# Mutating a minibinder against a DUF6378 protein

The target was a DUF6378 domain-containing protein from Alphaproteobacteria.

Target sequence: MRHANRLLEEASRILAERGESYGSPQPLFENVAKRWSLTLGVDVSAEQVITCLIDLKLARLNSSPGHQDSILDVAGYAAILNEITNNNGGAYGA

Starting binder: SSRAVRELLEFLDSLPSPEARAAVFGAEVDPRGGYAFPFSLSPEDAALLAAFAIPAMSDERIREIEEEFGPEVARSLREERRRRREAQ

Every structure and outcome here was predicted by computer, and none was tested in an experiment.

## F37L, D45Y and S58L

The first mutant combined F37L, D45Y and S58L, and it came out far behind the start in the prediction. The binder's Phe37 had rested against target Phe29 and Leu53, its Asp45 had formed a salt bridge with target Lys57, and its Ser58 had hydrogen-bonded to the target's backbone at Leu38 and Thr39. The mutant could not be placed reliably, perhaps because it gave up polar side chains that had partners.

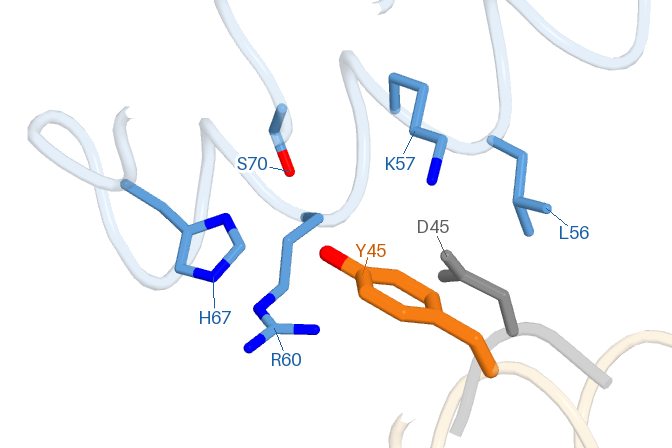
D45Y, overlaid on the earlier design's pose, with the old side chain gray, the new one orange, and target Leu56, Lys57 and Arg60 blue. Here and below, any dashes link polar atoms that lie close in one sampled model; the text counts only contacts that most of the models share.

## F25M and E28D

Next came F25M with E28D, also far behind. The binder's Phe25 had made a backbone hydrogen bond to target Trp36, and its Glu28 a salt bridge to target Arg35. No dependable complex emerged. Aspartate keeps the charge but may have lacked the reach.

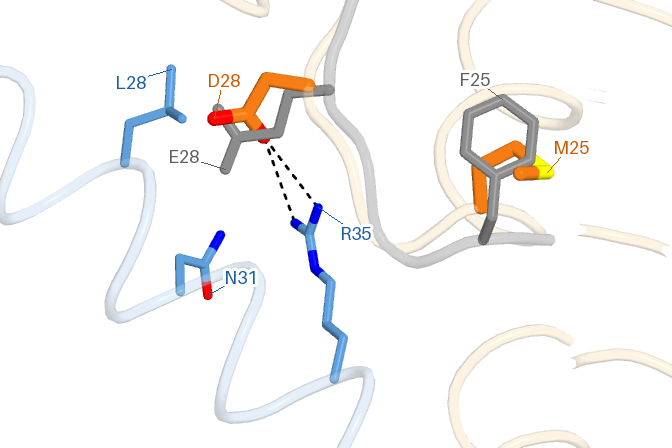
E28D and F25M, with target Leu28, Asn31 and Arg35.

## E10R and F37L

E10R with F37L came out behind the start. Binder position 10 had no lasting contact with the target either way. The new Leu37 still met target Phe29 and added a backbone hydrogen bond to target Arg18, but lost target Leu53. Poorer packing was one possible cause, and the charge reversal another.

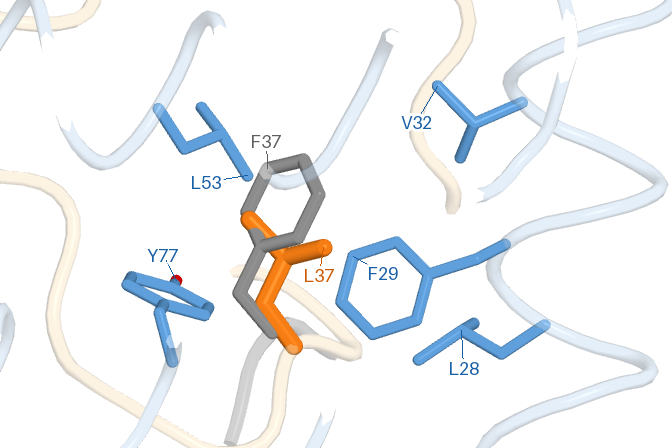
F37L, with target Phe29, Val32 and Leu53.

## Y35E, L49I and A56N

Together, Y35E, L49I and A56N fell far behind, with no clear placement. The binder's Leu49 had nestled against target Trp36, Leu53 and Leu56, while its Tyr35 and Ala56 only grazed the target. Isoleucine branches closer to the backbone and may have fitted that hydrophobic patch poorly, though it was never tried alone.

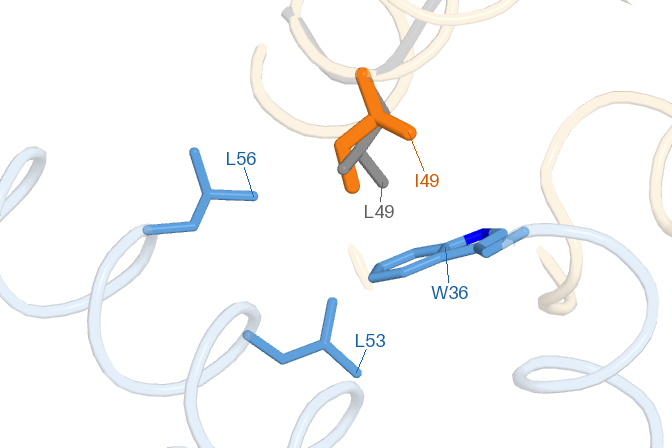
L49I, with target Trp36, Leu53 and Leu56.

## F39N and A53Y

The prediction put F39N with A53Y far behind. The binder's Phe39 had sat among target Ile14, Leu15, Asp73, Gly76, Tyr77 and Ile80, whereas its Ala53 just brushed target Thr39. The new complex was uncertain, but a small polar asparagine would be a poor substitute in that largely hydrophobic pocket.

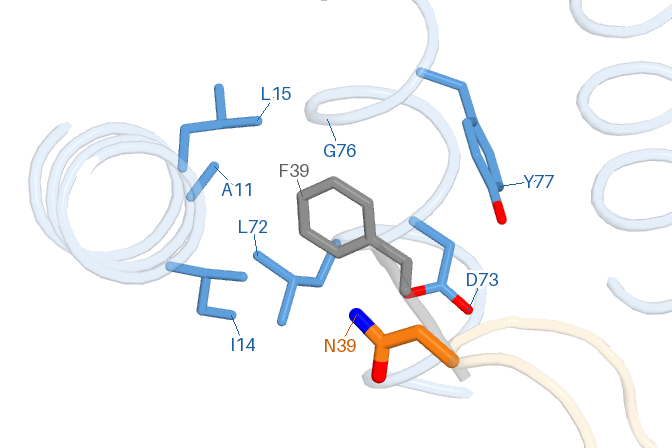
F39N, overlaid on the earlier pose, with target Ile14, Leu15 and Tyr77.

## F39W and R61A

What about F39W with R61A? This mutant came out far behind and could not be positioned with confidence. Tryptophan may have been too big for the pocket. Alanine, meanwhile, removed the long binder side chain that had lain against target Arg35, Leu38 and Thr39.

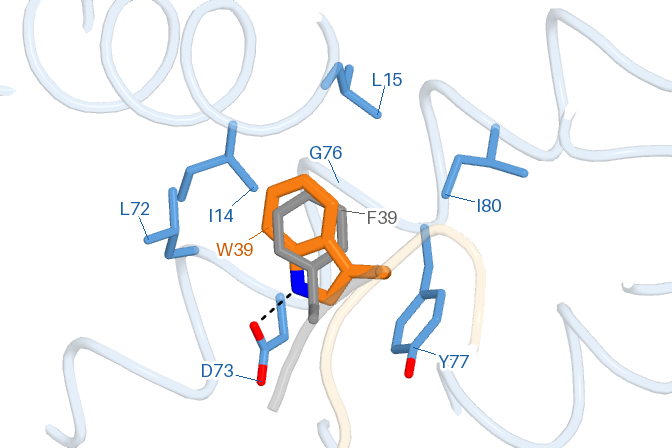
F39W, with target Ile14, Leu15, Tyr77 and Ile80.

## G26W and L41V

G26W and L41V left the design far behind, its placement unresolved. The binder's Gly26, in a loop, had made a backbone hydrogen bond to target Arg35, while its Leu41 had no regular partner. Glycine allows backbone shapes that other residues resist, and the loop may have needed one.

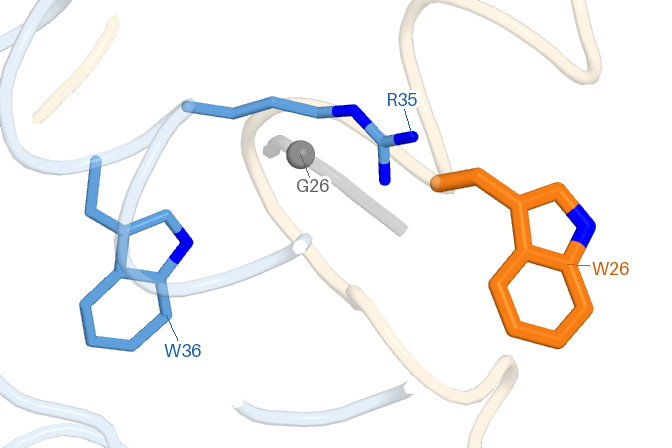
G26W, overlaid on the earlier pose, with target Arg35 and Trp36.

## E28R and E64D

The mutant carrying E28R and E64D also landed far behind. It gave no trustworthy structure, but a positive charge at binder position 28 would be expected to repel its former partner, target Arg35. Shortening binder Glu64 may also have cost its contact with target Leu38.

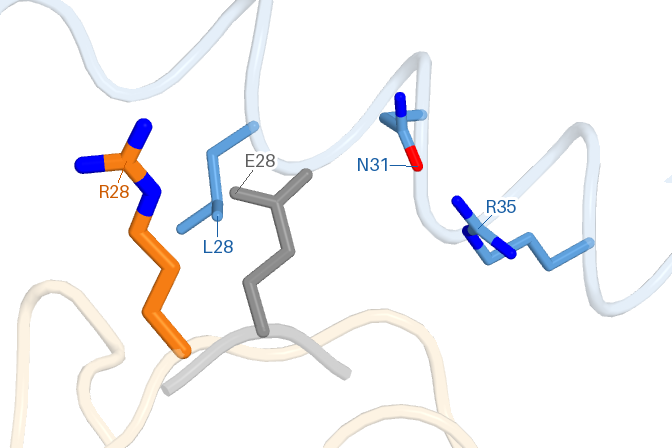
E28R, with target Leu28, Asn31 and Arg35.

## F37L and A53L

F37L with A53L came out ahead in the prediction, and both mutations were carried forward in the best design so far. The binder's new Leu53 reached from its helix to target Trp36. Its Leu37 traded the old ring's packing for a backbone hydrogen bond to target Arg18, and its Glu28 stopped leaning on target Arg35. Since F37L had come out behind when paired with E10R, the hydrophobic contact with Trp36 was a plausible source of the gain, though neither mutation was isolated.

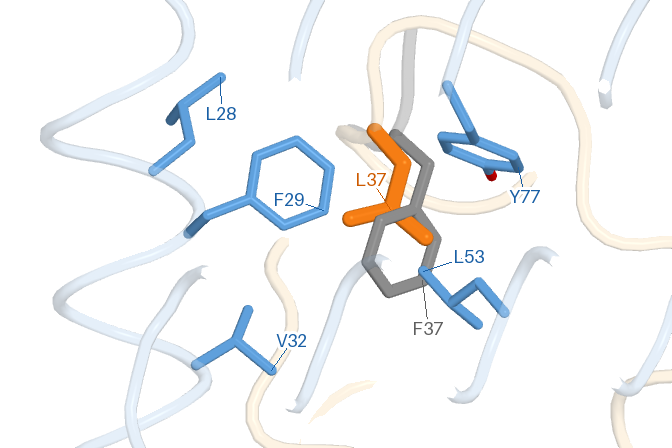
F37L, with target Leu28, Phe29 and Tyr77.

## P43E and R61Y

Added to that design, P43E and R61Y came out far behind, without a reliable complex. The binder's Pro43 had no persistent target contact, though it may have shaped the start of its helix. Tyrosine at binder position 61 removed a positive charge near target Arg35, but its rigid ring may have suited the site less well.

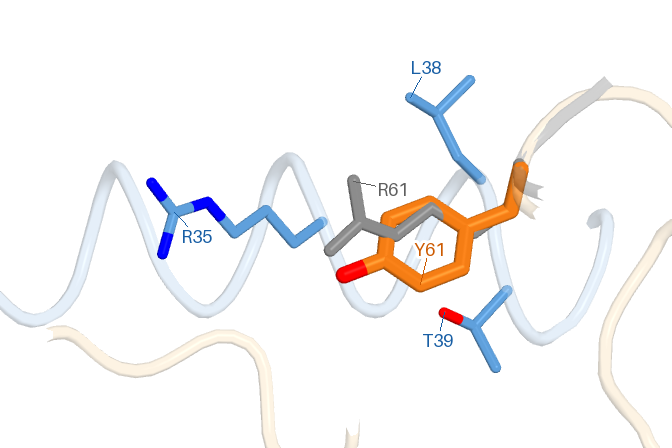
R61Y, with target Arg35, Leu38 and Thr39.

## R32E and L53K

R32E with L53K finished far behind the best design so far. The binder's Arg32 had formed a salt bridge with target Glu17 and a hydrogen bond with target Ser21. The mutant's position was uncertain, but glutamate could have repelled Glu17, and lysine would have brought a charge up against target Trp36.

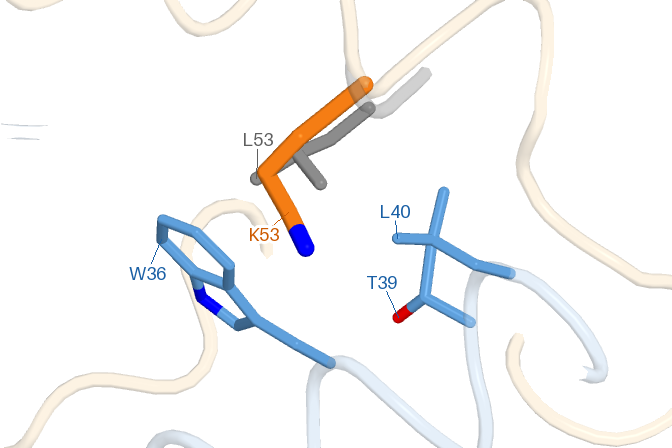
L53K, with target Trp36, Thr39 and Leu40.

## L53S and M57H

With L53S and M57H, the design dropped far behind and found no convincing fit. The binder's Leu53 had covered target Trp36, and its Met57 had touched target Thr39. The more polar replacements probably gave up hydrophobic packing.

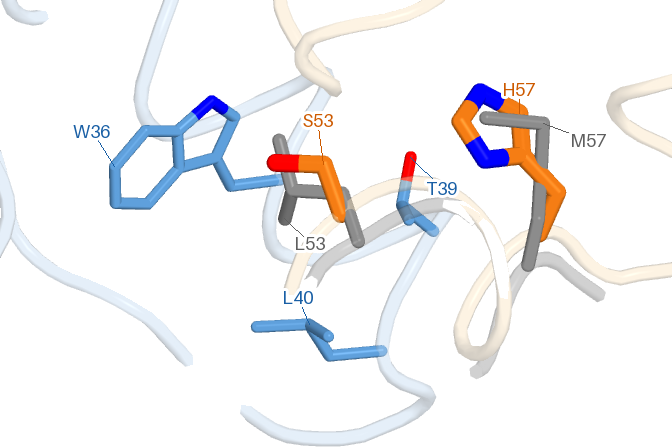
L53S and M57H, overlaid on the earlier pose, with target Trp36, Thr39 and Leu40.

## F39W and R61V

F39W returned, this time with R61V, and came out far behind. With no reliable structure, the likely causes were as before: an oversized ring in the pocket by target Gly76, too short a side chain facing target Leu38 and Thr39, or both.

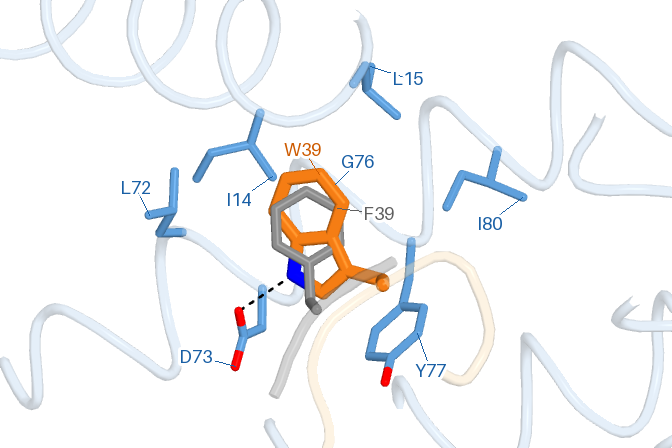
F39W, with target Asp73, Gly76 and Tyr77.

## G26V and M57S

For G26V with M57S, the prediction was far behind and the placement unclear. Branched valine may have strained the binder loop that bonded to target Arg35, and serine offered target Thr39 much less surface than methionine had.

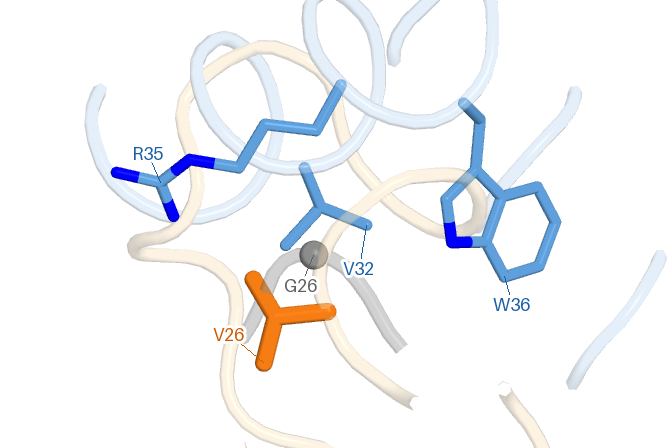
G26V, overlaid on the earlier pose, with target Val32, Arg35 and Trp36.

## R32E, A46L and R61Y

The triple mutant R32E, A46L and R61Y came out far behind. The binder's Glu32 lost the links to target Glu17 and Ser21, its Leu46 found no stable partner, and its Tyr61 kept the packing that arginine had made. The backbone bond to target Arg35 shifted from binder Gly26 to Ala27, and binder Leu41 met target Leu53. The lost polar links may have mattered, but they were not the only change.

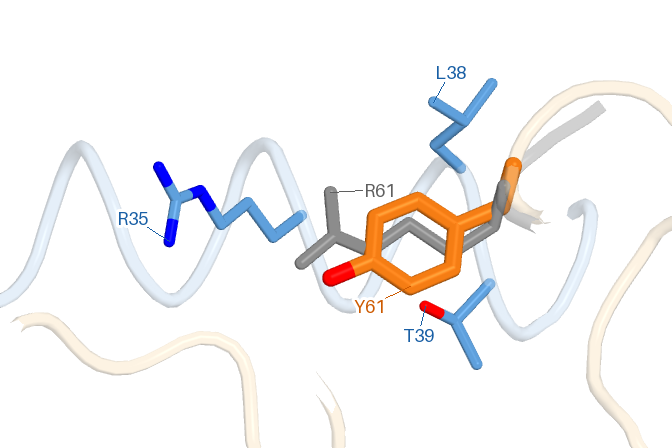
R61Y, with target Arg35, Leu38 and Thr39.

## R32E and F39L

Pairing R32E with F39L put the design behind. The binder's Glu32 again held nothing on the target. Its Leu39 kept target Asp73, Gly76 and Tyr77 but no longer reached Ile14, Leu15 or Ile80, suggesting that leucine filled only part of the pocket.

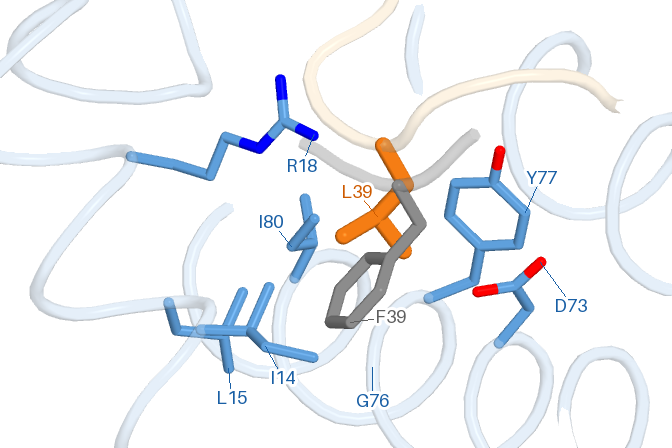
F39L, with target Ile14, Leu15, Tyr77 and Ile80.

## P31E, L53N and R61E

P31E, L53N and R61E together came out far behind, with no dependable pose. The binder's Pro31 had lain against target Tyr22, and its Leu53 against target Trp36. Glutamate at binder position 61 might have attracted target Arg35, but any such benefit was apparently outweighed.

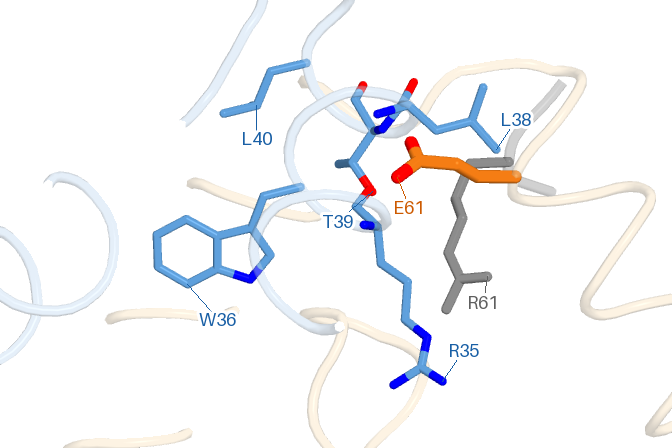
R61E, overlaid on the earlier pose, with target Arg35, Leu38 and Thr39.

## A4E, A27L and L48E

The mutant with A4E, A27L and L48E came out far ahead in the prediction, and all three mutations were kept. The binder's Leu27 settled against target Val32, which alanine had only skimmed. Its Glu48 exchanged contact with target Leu56 for a salt bridge to target Arg60, while its Glu4 made no lasting contact. Elsewhere, binder Pro38 gained target Tyr77, while binder Pro31 lost target Tyr22 and binder Arg32 lost target Ser21. The new packing and charge pairing could both have helped, but their shares could not be separated.

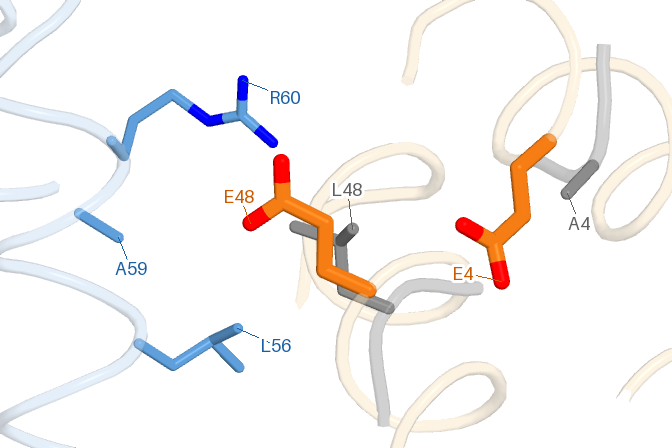
L48E and A4E, with target Leu56, Ala59 and Arg60.

## The design with A4E, A27L, F37L, L48E and A53L

That mutant was the best overall, far ahead of the start and with a confidently predicted interface.

Final binder: SSREVRELLEFLDSLPSPEARAAVFGLEVDPRGGYALPFSLSPEDAAELAAFLIPAMSDERIREIEEEFGPEVARSLREERRRRREAQ

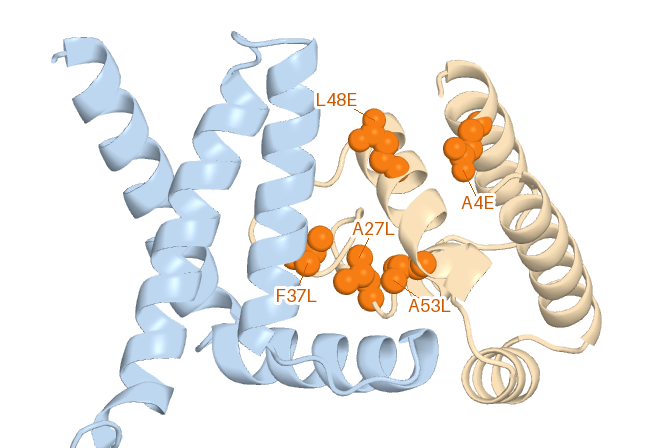
The whole final complex, with the target pale blue, the binder pale orange and the side chains that differ from the start as orange spheres.

So what did this target want? The predictions favored phenylalanine at binder position 39, in the pocket lined by target Ile14, Leu15, Tyr77 and Ile80, with binder Leu37 and Pro38 against target Phe29. They favored leucines at binder positions 49 and 53 over target Trp36, and another at 27 against target Val32. The binder's Met57, Ser58 and Arg61 held the region of target Leu38 and Thr39.

Around that packing, the favored design matched positive charges with acids: binder Glu28 faced target Arg35, binder Asp45 faced target Lys57 and Arg60, and binder Glu48 also paired with Arg60.

The predictions went against mutants that replaced binder Gly26, Phe39 or Arg61, reversed the charge at binder positions 28 or 32, or put a polar group at 53. Every mutation came with others, so these were patterns across mutants and not verdicts on single residues.